An alanine on a helix of HapK, a REDY-like protein from Alphaproteobacteria, offers a binder both a methyl group to pack against and a backbone to hydrogen-bond with. The starting nanobody uses both.

Target sequence: MKFLLVVKLSLSKPFAHWAERFDQHSQARAAAGIEDVFRHPVIGEQAAVYAVRTTTPRAVHDMIYDPAVRGHIEESGFVIGSEQILVCDGEV

Starting nanobody: EVQLQASGGGLVQAGGSLRLSCAASRSLSDFYAAGWYRQAPGKQRELVASILNRGSTYYPDSVKGRFAISRDNAENTVYLQMNSLKPEDTAVYYCNTITFSGRQFWGQGTQVTVSS

Backbone model:
Amino acid sequence: MKFLLVVKLSLSKPFAHWAERFDQHSQARAAAGIEDVFRHPVIGEQAAVYAVRTTTPRAVHDMIYDPAVRGHIEESGFVIGSEQILVCDGEV
Amino acid sequence: EVQLQASGGGLVQAGGSLRLSCAASRSLSDFYAAGWYRQAPGKQRELVASILNRGSTYYPDSVKGRFAISRDNAENTVYLQMNSLKPEDTAVYYCNTITFSGRQFWGQGTQVTVSS
């Protein structure tokens, strides 16, 4: 079963800065079985919302908290620990 | 930079097996992931196996249970064991590595041909 994960996160840097690095990391997510769907700035806050599809929701959490990736995640402006993750039915 | 050298392709009958190798010019621990991709004529390149720096693996449904990726960090080599091969597996196979920032490095392809 594929799941849709919708993730909202706070940013310490502008959306464009984060989005560029998010997009650059897209093939690393694909290698982990994670398919990008969308990414958008949140109006009224320095925050982003993005969505991915995967059969393995845990892989999304594991990537965010992988110590080897942490420096790259922090450099993007992703405020680690701020994320709110909704795990949705990805088939509908 | 890293140079990747893929080998082990060839002609095999349906139901057969092949083992592909990809030798890297530097430590595989420098990369977030290594993977094998394939491209058949007229089709887009597709991922068939990946192995992450911490050892977890991913396979699409089309090869799951038939293909196995592994690596030997001491030899800086990534392997793809392909079992129960089908004519649909015929393609040029490429290995790659992906850095922690998402940059990719590609090897030259090796042809795999599966006859019926």

That alanine is the target's Ala31. Numbering is sequential along each chain, not an antibody scheme. All structures and binding changes here are computed predictions, not observations. Each candidate carries mutations to the parent, the best nanobody so far, and is compared with it.

## Candidate 1

What happens with isoleucine in place of Tyr32, leucine in place of Asn53 and proline in place of Phe100?

Result: The modelled interface deteriorates sharply, leaving no reliable pose. In the parent, Tyr32 in CDR1 rests on target Ala28, Met63 and Val69, while Phe100 in CDR3 touches target Ala68 and hydrogen-bonds through its backbone to target His25. Asn53 has no steady partner, so losing the two rings is the likelier cause.

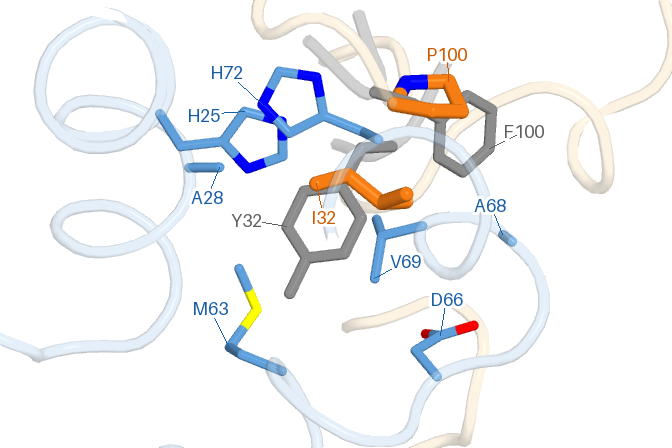
Isoleucine in place of Tyr32 and proline in place of Phe100, with old side chains gray, new ones orange and target residues, including His25, Ala28 and Ala68, blue. Here and below, any dashes link polar atoms that lie close in one sampled model; the description keeps to bonds found in a majority of the models.

## Candidate 2

How does histidine in place of Tyr58 fare alongside lysine in place of Ile98?

Result: The pair is strongly disfavored by the calculation, which cannot place the binder confidently. Tyr58 in CDR2 covers target Gly33, and Ile98 in CDR3 meets target Gln27 and Ala28. A smaller ring may cover less, and lysine's charge may be costly against an uncharged patch.

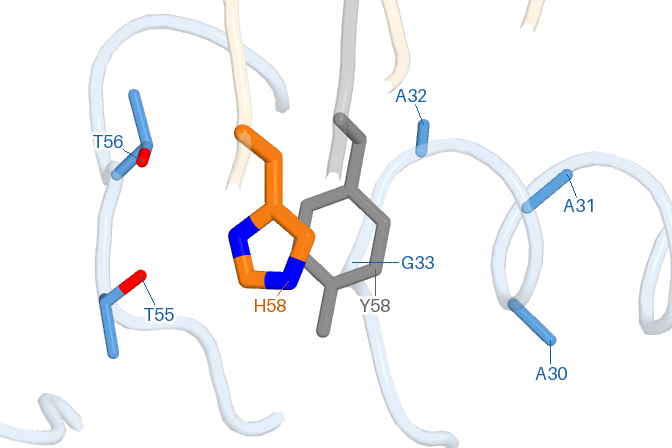
Histidine in place of Tyr58, near target Ala31, Ala32 and Gly33.

## Candidate 3

What follows from leucine in place of Ser50 and tryptophan in place of Arg54, both in CDR2?

Result: The modelled interface deteriorates severely, with no dependable pose. Ser50 sits against target Ala31 and hydrogen-bonds to its backbone, whereas Arg54 only grazes target Asp66 and Pro67. Leucine has no hydroxyl for that bond, and either larger residue could crowd the surface.

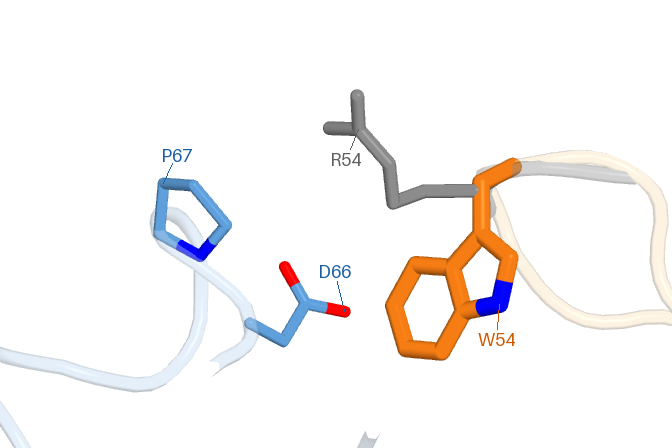
Tryptophan in place of Arg54, overlaid on the parent's pose beside target Asp66 and Pro67.

## Candidate 4

What about glycine in place of Tyr32, tyrosine in place of Ser50 and proline in place of Gly102?

Result: The calculation heavily disfavors them and settles on no pose. Glycine removes the ring lying on target Ala28, Met63 and Val69, and tyrosine may be too large beside target Ala31. Proline also restricts CDR3 where Gly102 brushes target Gln24 and His25. Any of these could be responsible.

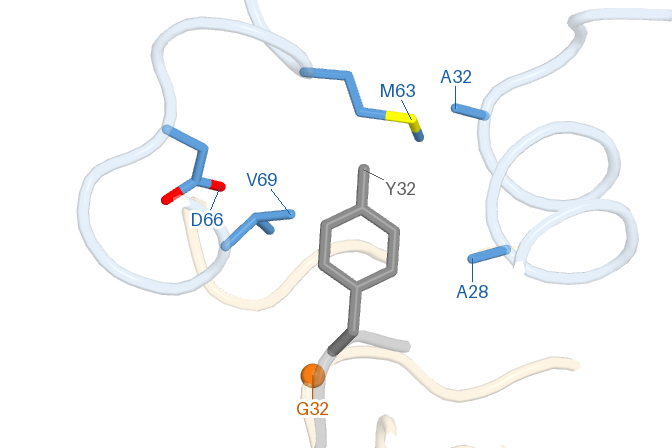
Glycine in place of Tyr32, superimposed on the parent's pose near target Ala28, Met63 and Val69.

## Candidate 5

How does the binder respond to tryptophan in place of Ala33 and histidine in place of Gly102?

Result: Its modelled interface deteriorates greatly, and its placement becomes uncertain. Ala33 in CDR1 only just reaches target Ala31, and Gly102 has similarly faint contact with target Gln24 and His25. Light contact need not mean there is room for a ring.

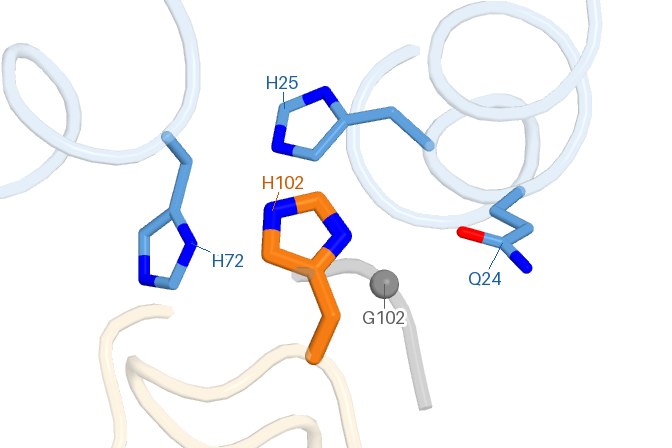
Histidine in place of Gly102, overlaid on the parent's pose with target Gln24, His25 and His72.

## Candidate 6

What comes of valine in place of Ile98, leucine in place of Gly102 and proline in place of Gln104, all in CDR3?

Result: The modelled interface improves, and this becomes the parent. Val98 keeps target Gln27 and Ala28, and Pro104 keeps Gln27. Leu102 now packs against target His25 and Val69, and the binder's Ser101 reaches target His72, although Phe100 loses its backbone hydrogen bond. Leucine's added nonpolar contact plausibly helps, but the mutations are not tested separately.

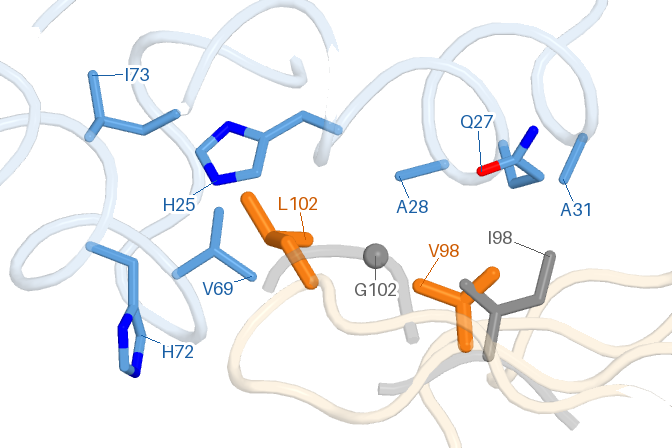
Leucine in place of Gly102 and valine in place of Ile98, among target His25, Gln27, Ala28 and Val69.

## Candidate 7

What is the effect of valine in place of Ala33 and glutamine in place of Leu102?

Result: This candidate is disfavored by the calculation. Gln102 makes no lasting contact where leucine met target His25 and Val69. Val33 gains packing on target Ala28 and Ala31, but the pose shifts: Ser50 and Leu52 stop packing on that Ala31, and Val98 leaves target Gln27. New contacts elsewhere apparently fail to compensate.

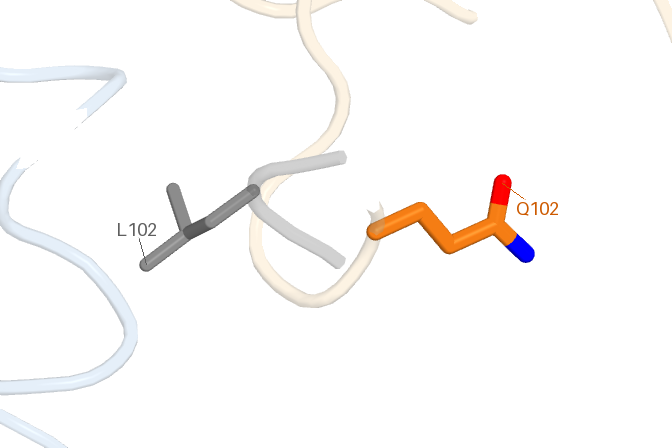
Glutamine in place of Leu102, with the parent overlaid on the new pose and no target residue near enough to draw.

## Candidate 8

How do tyrosine in place of Asn53 and alanine in place of Ser101 fare?

Result: The modelled interface improves greatly, and both mutations pass into the new parent. Where asparagine had no steady partner, Tyr53 in CDR2 hydrogen-bonds to target Asp66 and packs on Asp66 and Ala68. Ala101 simply maintains the contact with target His72. The gain therefore probably comes from tyrosine, which offers both a broad ring and a hydroxyl.

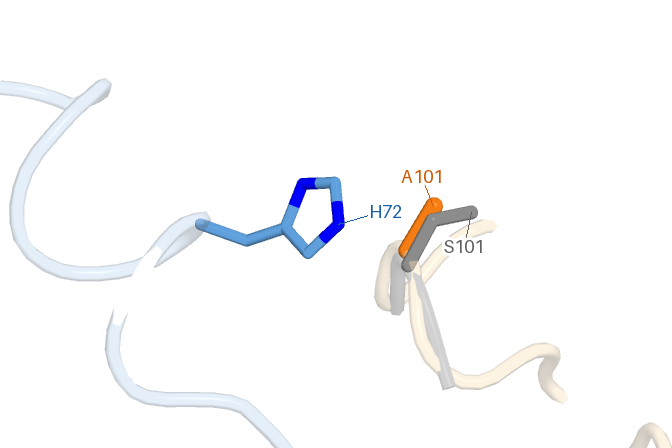
Alanine in place of Ser101, beside target His72.

## Candidate 9

What happens with serine in place of Tyr53 and tyrosine in place of Phe100?

Result: The calculation strongly disfavors the pair. Ser53 loses the hold on target Asp66 and Ala68, while Tyr100 touches Ala68 as phenylalanine did. A hydroxyl on so short a side chain seems insufficient at 53, though the mutation at 100 may also cost something.

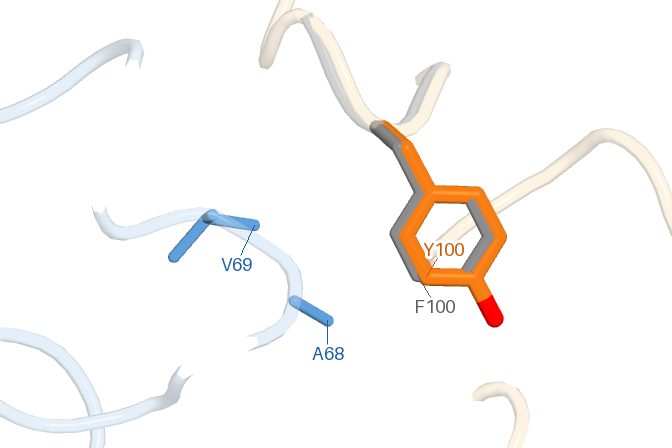
Tyrosine in place of Phe100, next to target Ala68 and Val69.

## Candidate 10

What about isoleucine in place of Tyr32, threonine in place of Ser50 and alanine in place of Val98?

Result: A steep deterioration leaves the modelled interface without a trustworthy pose. The mutations shrink both side chains resting on target Ala28, at 32 and 98. Threonine retains a hydroxyl but adds a methyl near target Ala31. Their separate effects remain unknown.

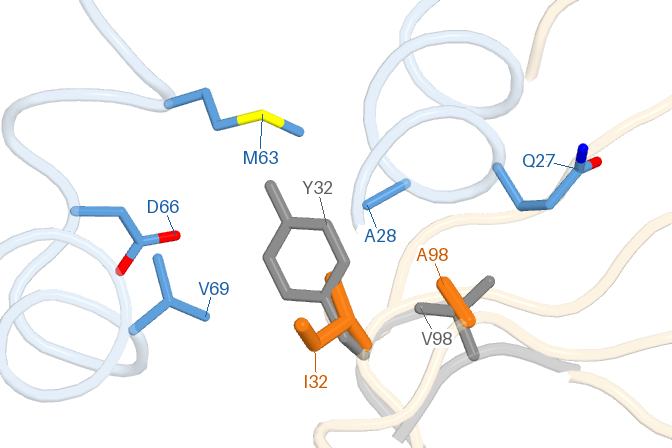
Isoleucine in place of Tyr32 and alanine in place of Val98, overlaid on the parent's pose near target Gln27, Ala28 and Val69.

## Candidate 11

What follows from asparagine in place of Leu52 and tyrosine in place of Val98?

Result: These are heavily disfavored by the calculation, and no clear pose emerges. Leu52 lies on target Ala31 and Ala32, whose methyl groups offer little to a polar amide. Tyrosine may also overfill valine's space against target Gln27 and Ala28.

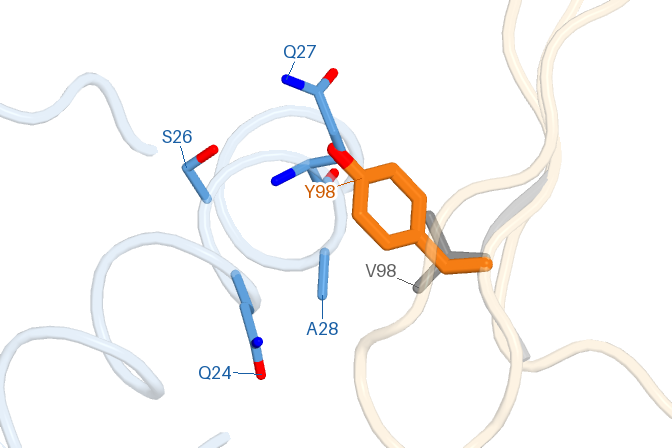
Tyrosine in place of Val98, superimposed on the parent's pose beside target Gln27 and Ala28.

## Candidate 12

How does the binder respond to glycine in place of Tyr32, threonine in place of Tyr58 and phenylalanine in place of Leu102?

Result: The modelled interface deteriorates drastically and cannot be located with confidence. Two rings disappear, one from target Ala28 and Val69 and one from target Gly33. That loss could suffice, so little is learned about phenylalanine against target His25 and Val69.

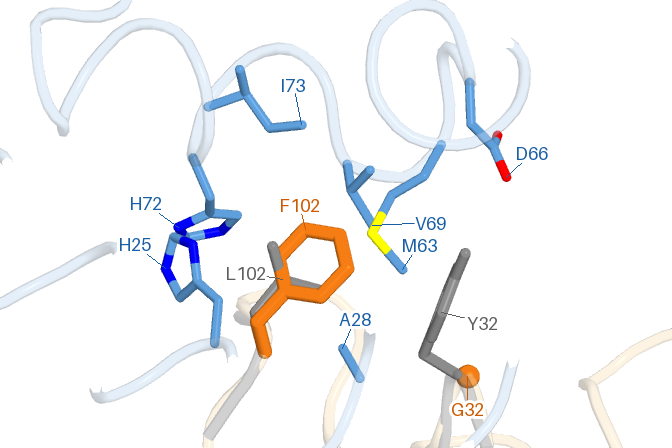
Phenylalanine in place of Leu102 and glycine in place of Tyr32, overlaid on the parent's pose with target His25, Ala28 and Val69.

## Candidate 13

What comes of tyrosine in place of Ser50 and isoleucine in place of Leu52?

Result: The calculation disfavors this by a wide margin and finds no convincing pose. Both parent residues touch target Ala31. Isoleucine changes shape while staying nonpolar, but tyrosine adds considerable bulk. Every candidate that enlarges Ser50 has lost its pose, suggesting a tight fit there.

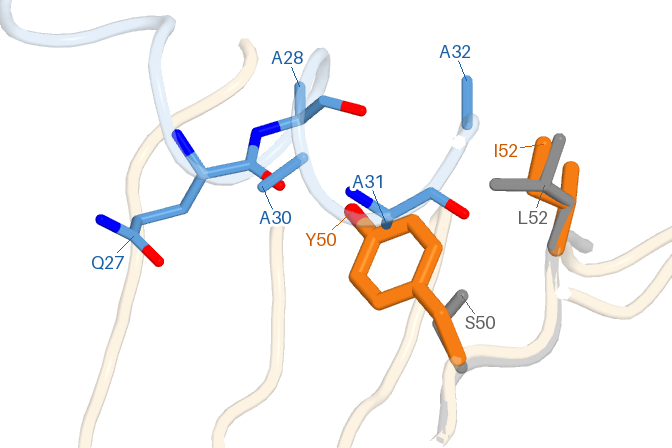
Tyrosine in place of Ser50 and isoleucine in place of Leu52, superimposed on the parent's pose near target Ala30, Ala31 and Ala32.

## Candidate 14

What is the effect of glutamine in place of Val98, alanine in place of Leu102 and glutamine in place of Pro104?

Result: The modelled interface deteriorates sharply, and the pose is unresolved. Alanine probably falls short of target His25 and Val69. However, the starting design holds a pose with Gly102 and Gln104, so suspicion falls on the longer, polar Gln98 against target Gln27 and Ala28.

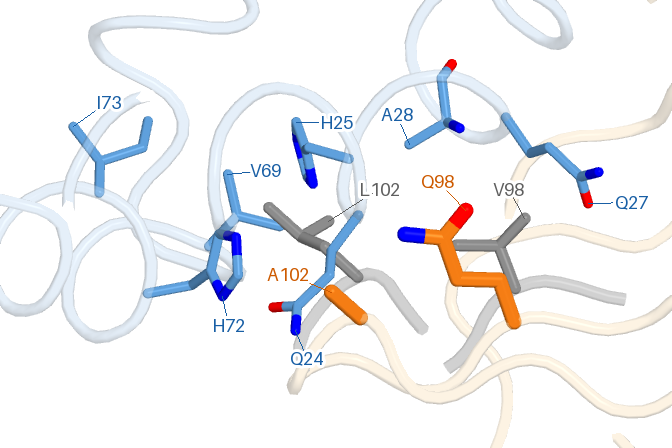
Alanine in place of Leu102 and glutamine in place of Val98, near target His25, Gln27, Ala28 and Val69.

## Candidate 15

How does tyrosine in place of Phe100 fare with valine in place of Pro104?

Result: The combination is strongly disfavored by the calculation. Tyr100 still touches target Ala68, and Val104 still touches target Gln27. Hydrogen bonds even appear, from the Tyr100 backbone to target His72, Tyr32 to target Asp66 and Asn96 to target Gln27, while Ala101 leaves His72. These contacts do not explain so large a drop.

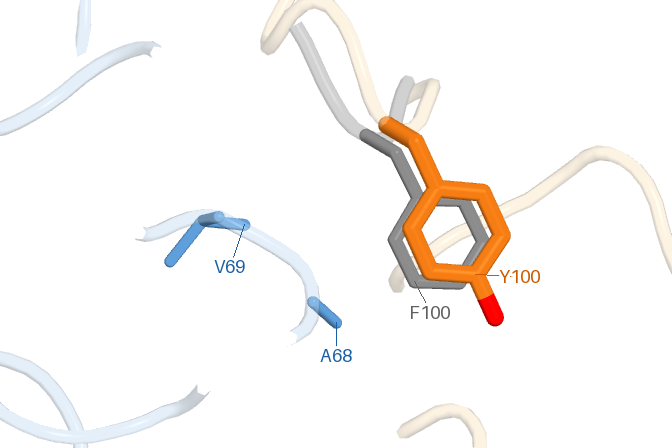
Tyrosine in place of Phe100, with target Ala68 and Val69.

## Candidate 16

What happens with isoleucine in place of Val98, glycine in place of Leu102 and glutamine in place of Pro104?

Result: The modelled interface deteriorates when these starting residues return. Ile98 and Gln104 retain their partners, but Gly102 merely skims target Gln24 and His25. Phe100 picks up target Val69 as Tyr32 loses it, and the binder's Trp106 leaves target Gln27. This supports the trio from candidate 6, again without isolating leucine.

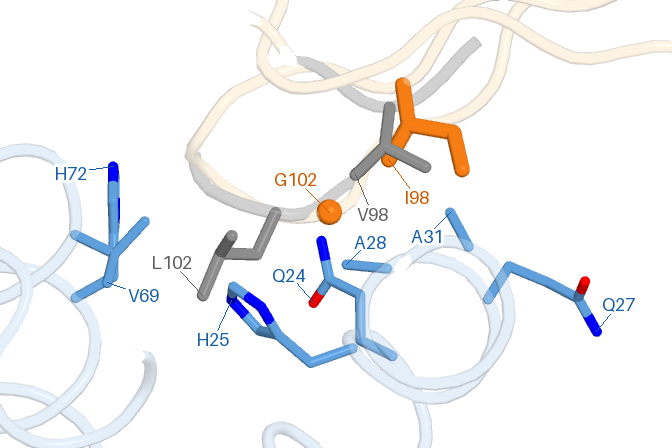
Glycine in place of Leu102 and isoleucine in place of Val98, among target Gln24, His25, Gln27 and Ala28.

## What the predictions favor

Candidate 8 is the best overall, carrying Tyr53, Val98, Ala101, Leu102 and Pro104. Its modelled interface is confident and greatly improved over the start.

Final nanobody: EVQLQASGGGLVQAGGSLRLSCAASRSLSDFYAAGWYRQAPGKQRELVASILYRGSTYYPDSVKGRFAISRDNAENTVYLQMNSLKPEDTAVYYCNTVTFALRPFWGQGTQVTVSS

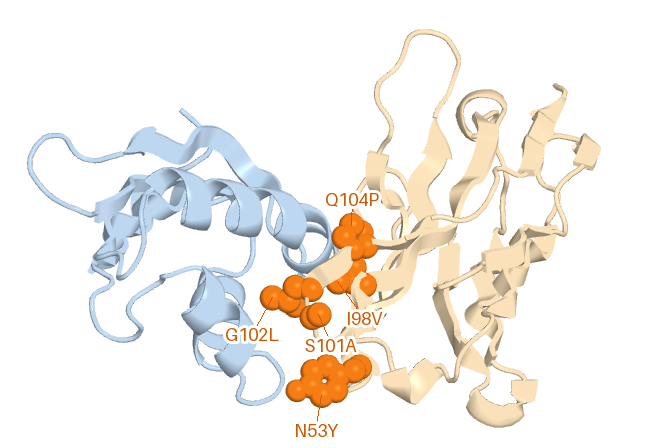
The final complex, with the target pale blue, the binder pale orange and side chains that differ from the start as orange spheres.

The predictions favor close, largely nonpolar packing on the target's alanine-rich helix. Target Ala31 is served by a small hydrogen-bonding serine at binder position 50 and a leucine at 52. Target Gln27 and Ala28 suit a branched aliphatic residue at 98, with proline at 104 and framework Trp106 also meeting Gln27. Leucine at 102 covers target His25 and Val69, and a small residue at 101 meets target His72.

Aromatic residues complete the interface: Tyr32 on target Ala28 and Val69, Tyr58 on target Gly33, Phe100 on target Ala68, and Tyr53 both packing on and hydrogen-bonding to target Asp66.

The calculation disfavors candidates that remove these rings, enlarge binder positions 33 or 50, put polar side chains at 52, 98 or 102, or add a hydroxyl to Phe100. Because the mutations always come in groups, each warning is an inference about what this target prefers.